# A minibinder against a Micromonospora DUF3846 protein

## The starting design

The design is an 82-residue, three-helix minibinder aimed at a DUF3846 domain-containing protein from Micromonospora. Every structure and outcome here is computed by a model, and none is measured in the lab.

Target sequence: MTYLVIDPDGALHVRDRPPTLDAINAEVGDGGTDRVPLGVNARGFVNDVGHLAGLPRNVVGSLLLMCCGAAHQPYAGPVVVVGWDRHAWDGVEIRSLPPEVLEALRGLHTDIRTVVDGGVPRDRCDPLWVAQVREAAAFVAAADTPTITIRRGLPT

Starting binder: RSFIEEMLEFFREFLDRAGSGGGEEQRPAYFMVLSFLRFLIRVLELRSDDDGDDDEDVEELIEALRRILERFAEEYRRRRRQ

Modelled complex:
């Protein structure tokens, strides 16, 4: 039984235990969970109010989610990735990560981590993709505190 | 096969979302499509290798996705020069 956690500092941890809702809640912390749809029979989970609660931005975790089909937005706090069966006959969609998805995610994490740390991944990386990851990392790192000032013309 | 069908359905929906962004949102859409295609191809390659399955349909799908990725990357480089 396996799932992944990416800490806000970018470290990847493989958990060798059942991916249950209780386990996910323990990983993401208080405030509830936000489900992040991913392709490839996987699902991300983050703290639902992480930005408002002041949790640190998860640059590596956000990039990993976005590379797997998530919306282009910053995420805060720990990022959890589990397997997902949207057609589960028993109504329980949470699964262990399929082995091929786990391996692909570990490789992706390594590549993202290398780029974020200022390097270039050694194998089969398009320089264009590297440039795009750097740009997305800058976007995520600049994630907003309260966004009221973004509203046009609103006096405070 | 069901796995592959699920992935293709997700990808089609993903492209629809990325395509609806409009002008100034093209850079995020490009990153998202390029990155997801790259990831999807990797998952399919690992699935094919691990199973020992030389299913011609899966290999053809991987090749088709690679061609789409190359065309998308070329289109982005062309627009970036402008």
């Amino acid at each position: 039984m396996t799932y992944l956690v990416i800490d806000p500092d970018g470290a990847l941890h493989v958990r060798d235990r059942p991916p249950t809702l209780d386990a996910i809640n323990a990983e993401v912390g208080d405030g509830g969970t936000d489900r992040v749809p991913l392709g490839v029979n996987a699902r991300g989970f983050v703290n639902d109010v992480g930005h408002l609660a002041g949790l640190p931005r998860n640059v590596v975790g956000s990039l990993l989610l976005m590379c797997c089909g998530a919306a282009h937005q910053p995420y805060a706090g720990p990022v959890v990735v589990v397997g997902w069966d949207r057609h589960a006959w028993d109504g329980v969609e949470i699964r262990s990560l399929p082995p091929e998805v786990l391996e692909a995610l570990r490789g992706l994490h390594t590549d993202i981590r290398t780029v974020v740390d200022g390097g270039v991944p050694r194998d089969r990386c398009d320089p264009l993709w590297v440039a795009q990851v750097r740009e997305a990392a800058a976007f995520v790192a600049a994630a907003d505190t309260p966004t009221i000032t973004i509203r046009r013309g609103l006096p405070t | 096969r069901s796995f592959i069908e699920e992935m293709l359905e997700f990808f089609r929906e993903f492209l629809d979302r990325a395509g609806s962004g409009g002008g100034e949102e093209q850079r995020p859409a490009y990153f998202m499509v390029l990155s997801f295609l790259r990831f999807l191809i990797r998952v399919l390659e690992l699935r094919s290798d691990d199973d020992g399955d030389d299913d011609e349909d899966v290999e053809e799908l991987i090749e088709a996705l690679r061609r789409i990725l190359e065309r998308f990357a070329e289109e982005y480089r062309r627009r970036r020069r402008q």

Binder helix 2 makes most of the contacts. Its Phe31 sits among target Met66, Cys67, His72, Gln132, Val133 and Ala136, while Phe39 lies against target Val40, Cys68, Ala104, Leu105 and Leu108. Binder Arg38 and Arg47 form salt bridges with target Asp111 and Glu100. Helix 1 rests near target Leu38 to Asn41 and Arg86, and helix 3 reaches target Asp126, Leu128 and Gln132.

Each mutant changes one binder residue in the running best, initially this design.

## Ser2 to Glu

For the Glu2 mutant, predicted affinity falls relative to the running best. Neither side chain, at the start of helix 1, holds a target contact. Binder Phe10 and Phe36 lose target Gly69, but the cause is unclear.

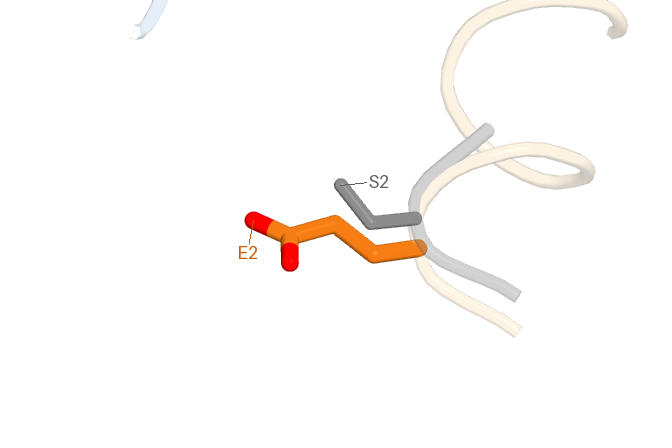
Ser2 to Glu, with the old side chain gray and the new one orange; target residues are blue in close-ups, though none is near enough here. Only one of the repeated predictions is pictured each time, with dashes for its possible hydrogen bonds; the text counts only contacts that most of the models share.

## Phe39 to Tyr

As for Tyr39, the binder is predicted to bind worse. The new hydroxyl allows a hydrogen bond to the target Leu38 backbone, but the ring loses target Val40 and Leu108. That bond probably does not repay burying a polar group in a greasy site.

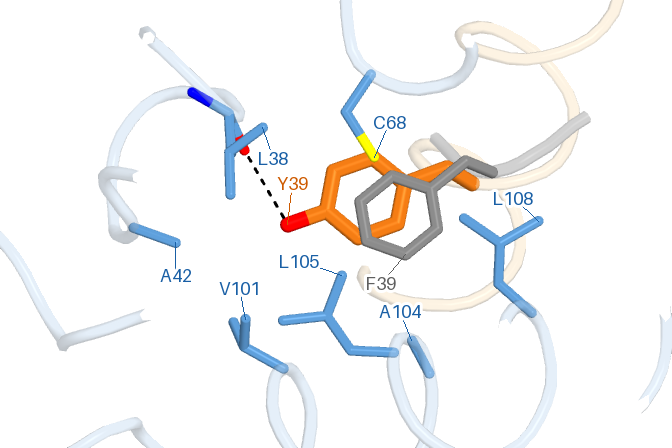
Phe39 to Tyr, with target Leu38, Cys68, Ala104, Leu105 and Leu108.

## Pro28 to Lys

After Pro28 to Lys, predicted affinity is higher. This helix 2 position keeps target His72 and adds Phe139, plausibly because lysine's long hydrocarbon stem reaches farther. Helix 1 also trades contacts: binder Phe3 leaves target Val40 and Asn41, while Phe10 and Phe14 meet target Pro155 and Leu154 in the C-terminal tail. Lys28 is carried forward.

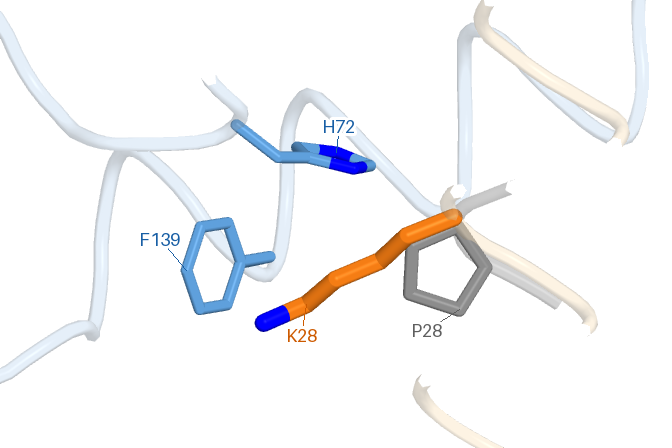
Pro28 to Lys, with target His72 and Phe139.

## Met32 to Val

With Val32 included, the binder is expected to underperform the running best by a wide margin. Met32 now lies against target Gly153 and Leu154, whereas valine only grazes Met66, Gly69, Ala70 and His72. The short, branched side chain seems unable to reach the tail.

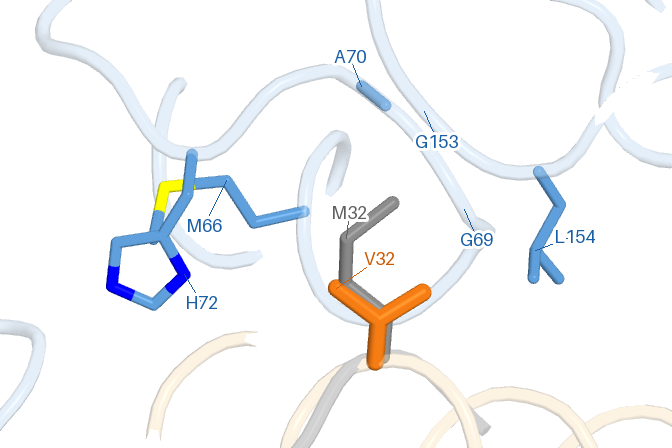
Met32 to Val, with target Met66, Gly69, Ala70, His72, Gly153 and Leu154.

## Asp50 to Arg

For the Arg50 mutant, modelled affinity drops. Asp50, on helix 2, has no lasting contact, and arginine reaches target Pro99. Meanwhile binder Phe14 loses target Leu154 and Lys28 loses Phe139, which may outweigh the gain.

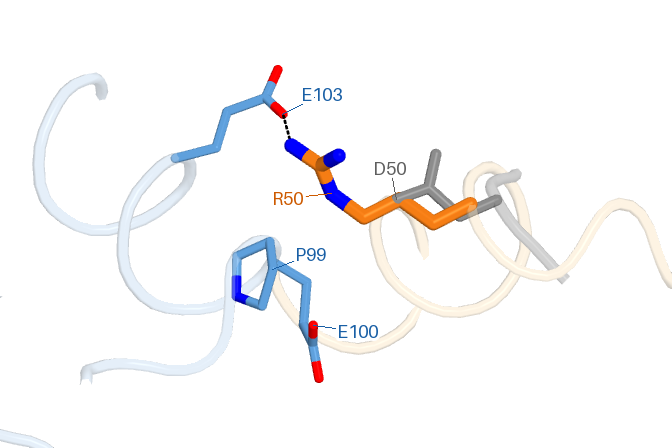
Asp50 to Arg, with target Pro99, Glu100 and Glu103.

## Ser2 to Glu, alongside Lys28

With Glu2 in this background, predicted binding ends up worse. Glutamate brushes target His87, and binder Glu6 regains a salt bridge to target Arg86. However, binder Lys28 loses target Phe139 and Phe36 loses Leu154, so the cost may lie away from the change itself.

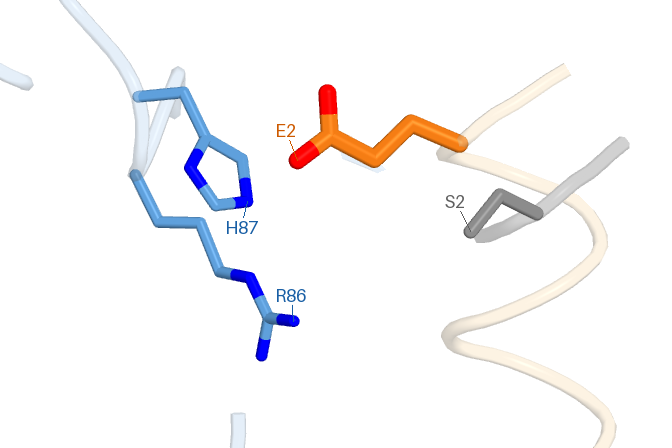
Ser2 to Glu, with the old binder laid onto the new pose, beside target Arg86 and His87.

## Phe11 to Asn

After Phe11 to Asn, predicted affinity is much lower. The helix 1 ring rests on target Leu154, while the small, polar asparagine finds no stable partner. Binder Phe10 also loses target Pro155, suggesting that Phe11 helps hold helix 1 against the tail.

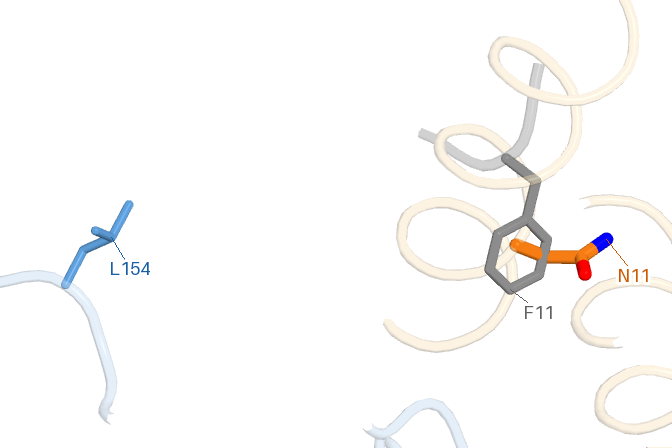
Phe11 to Asn, with target Leu154.

## Arg47 to His

As long as His47 is present, the binder is predicted to fall far behind the running best. Arginine both lies against target Glu100 and forms a salt bridge with it. Histidine, shorter and mostly uncharged, keeps only a hydrogen bond, apparently a poor substitute.

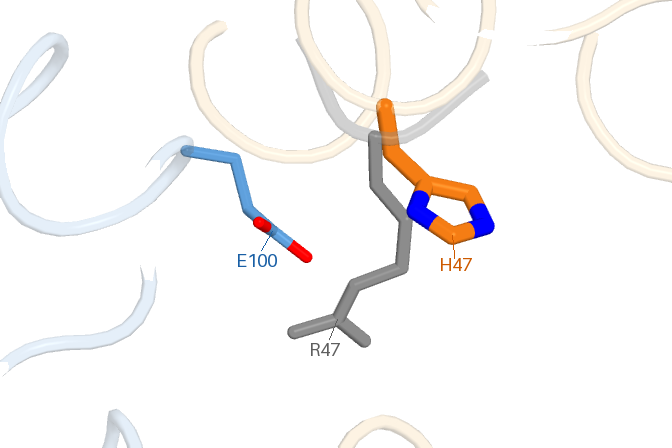
Arg47 to His, with target Glu100.

## Glu6 to Trp

For the Trp6 mutant, predicted affinity stays about level. In the running best, Glu6 no longer engages the target consistently, and tryptophan does not either. A large ring presumably earns nothing without a surface to cover, and Glu6 stays.

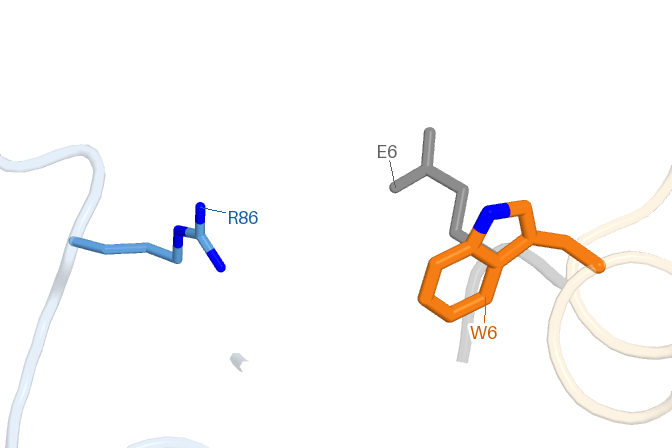
Glu6 to Trp, with target Arg86.

## Phe31 to Tyr

As for Tyr31, modelled binding is far worse. The ring keeps target His72 and Gln132 but loses Met66, Cys67, Val133 and Ala136. This largely nonpolar pocket likely has neither room nor a suitable partner for a hydroxyl.

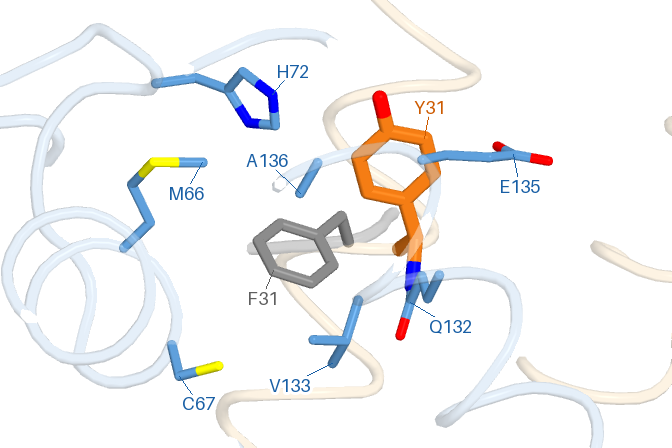
Phe31 to Tyr, with target Met66, Cys67, His72, Gln132, Val133 and Ala136.

## Phe10 to Lys

After Phe10 to Lys, computed affinity is higher. The ring's contact with target Pro155 gives way to a hydrogen bond with the backbone of Thr156, the target's last residue, where a lysine amine suits the exposed oxygens. Binder Phe14 takes over Pro155 and Phe36 gains Thr156, so the tail appears better held. Lys10 joins Lys28 in the running best.

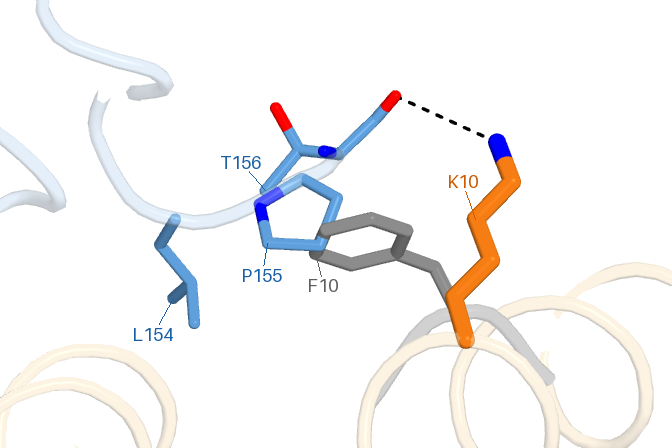
Phe10 to Lys, with target Leu154, Pro155 and Thr156.

## Arg38 to Lys

With Lys38 included, the binder is expected to trail the running best badly. Arginine pairs with target Asp111 and lies against Trp129, while lysine loses the salt bridge and only skims Cys125 and Trp129. Charge alone seems insufficient without arginine's reach and flat guanidinium group.

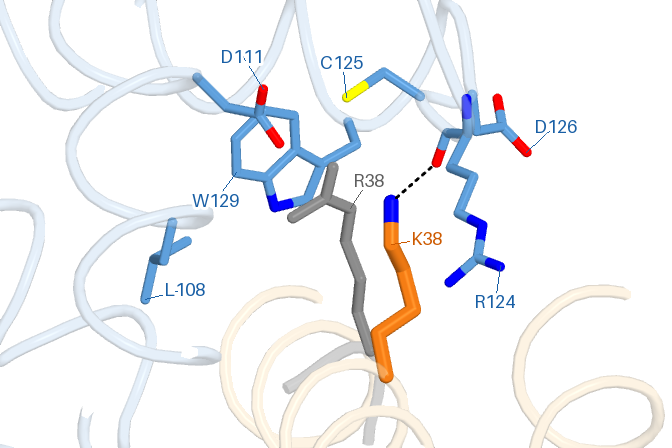
Arg38 to Lys, with target Asp111, Cys125 and Trp129.

## Met32 to Val, alongside Lys10 and Lys28

For Val32 in this background, predicted affinity falls sharply. Methionine's contacts with target His72, Gly153 and Leu154 are replaced by Gly69. Binder Phe11 and Phe14 also lose tail contacts, supporting the idea that Met32 helps seat the tail.

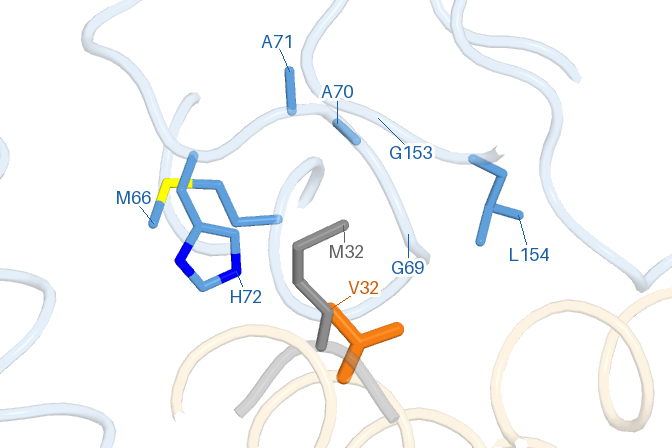
Met32 to Val, with target Gly69, His72, Gly153 and Leu154.

## Glu6 to Asp

As for Asp6, the binder is predicted to bind worse. Neither acid holds a target contact, yet binder Phe11 loses target Leu154 and Phe36 loses Thr156. Aspartate's poorer fit in helices might unsettle helix 1, but the contacts give no direct explanation.

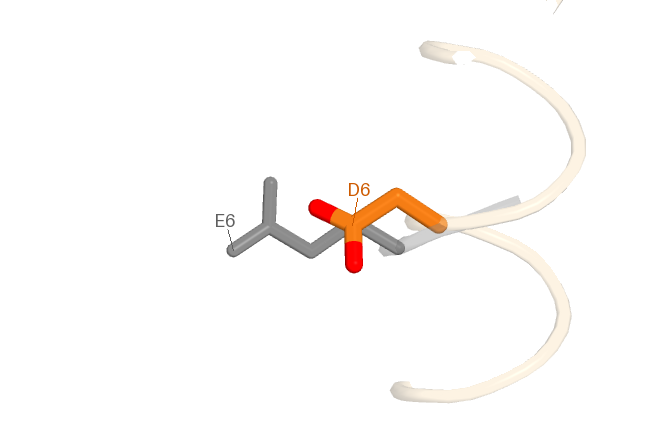
Glu6 to Asp, with no target residue near enough to draw.

## Phe36 to Trp

After Phe36 to Trp, modelled affinity is much lower. Phenylalanine, on helix 2, touches target Pro37, Cys68, Leu154 and Thr156. Tryptophan retains only Cys68 and the backbone hydrogen bond to Cys67, so the larger ring probably fits poorly beside the tail.

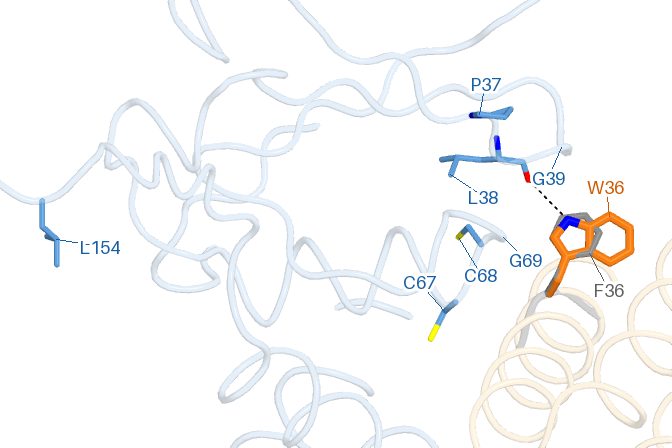
Phe36 to Trp, with target Pro37, Cys67, Cys68 and Leu154.

## Phe36 to Met

With Met36 in place, the binder is expected to do far worse than the running best. Methionine keeps just target Cys68, losing even the backbone bond to Cys67. Since a bulkier and a more flexible side chain both fare poorly, phenylalanine's shape seems to matter beyond its hydrophobicity.

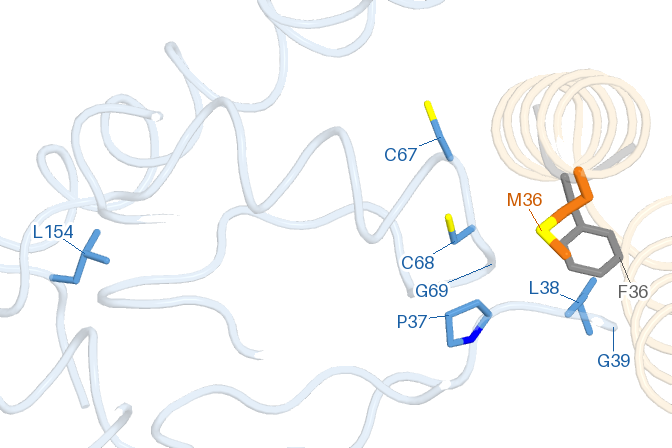
Phe36 to Met, with target Pro37, Cys67, Cys68 and Leu154.

## Arg38 to Leu

For the Leu38 mutant, predicted affinity drops steeply. Leucine gives up target Asp111 and Trp129 and makes only glancing contact with Arg124. Neither lysine's charge nor leucine's nonpolar bulk appears to replace arginine's combination of salt bridge and packing.

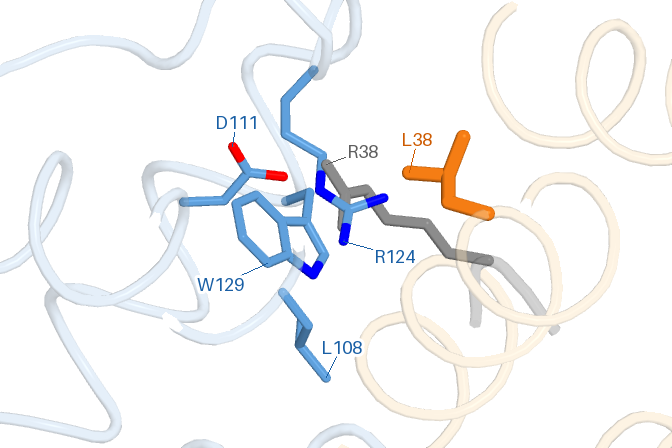
Arg38 to Leu, with target Asp111, Arg124 and Trp129.

## Ala73 to Val

As for Val73, predicted binding ends up far worse. This helix 3 position goes from grazing target Leu128 to resting against it, but binder Arg77 loses Leu128 and Phe36 loses Thr156. Valine may crowd its neighbours or strain the helix, though the contacts hardly explain so large a drop.

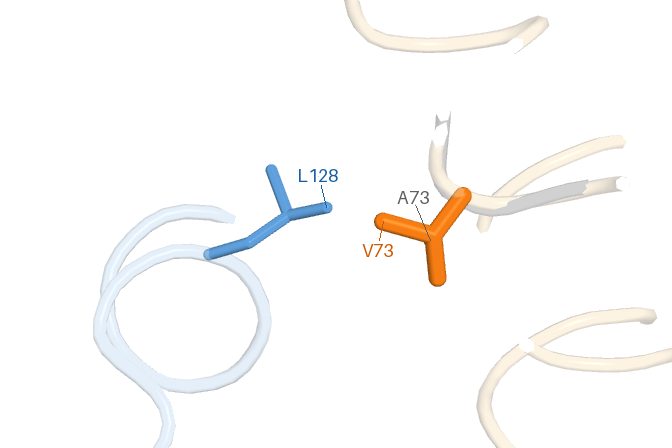
Ala73 to Val, with target Leu128.

## The resulting design

The best design carries Pro28 to Lys and Phe10 to Lys. It is predicted to bind far better than the start, and its modelled interface is confident.

Final binder: RSFIEEMLEKFREFLDRAGSGGGEEQRKAYFMVLSFLRFLIRVLELRSDDDGDDDEDVEELIEALRRILERFAEEYRRRRRQ

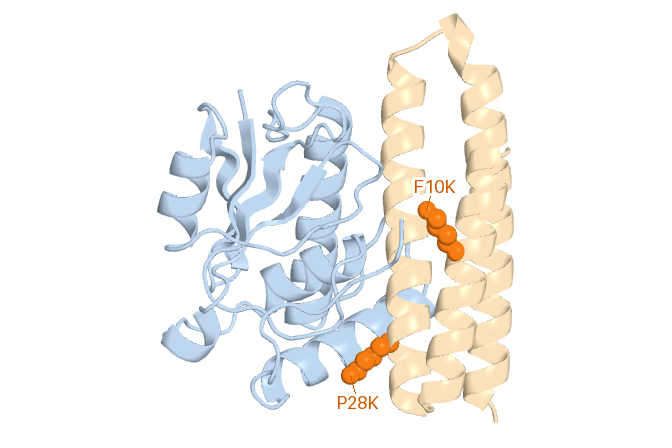
The final complex, with the target pale blue, the binder pale orange and the changed side chains as orange spheres.

## What this target wants

The predictions favor a central helix with phenylalanines at binder positions 31, 36 and 39, fitted around target Met66 to Cys68 and the neighbouring nonpolar surfaces. They also favor arginine at binder 38, against target Asp111 and Trp129, and at binder 47, against target Glu100.

The target's tail, Gly153 to Thr156, is best served in these models by binder Phe11, the long Met32 and Phe36, with Lys10 bonding to its backbone. Binder Lys28 extends the interface to target Phe139, and the small Ala73 is preferred to valine beside target Leu128.

The predictions discourage hydroxyls on the rings at binder 31 and 39, tryptophan or methionine at 36, and shorter replacements at 11, 32, 38 and 47. Peripheral positions need care too, since Glu2, Asp6 and Arg50 each lower predicted affinity. A new contact is best judged together with what the rest of the interface loses.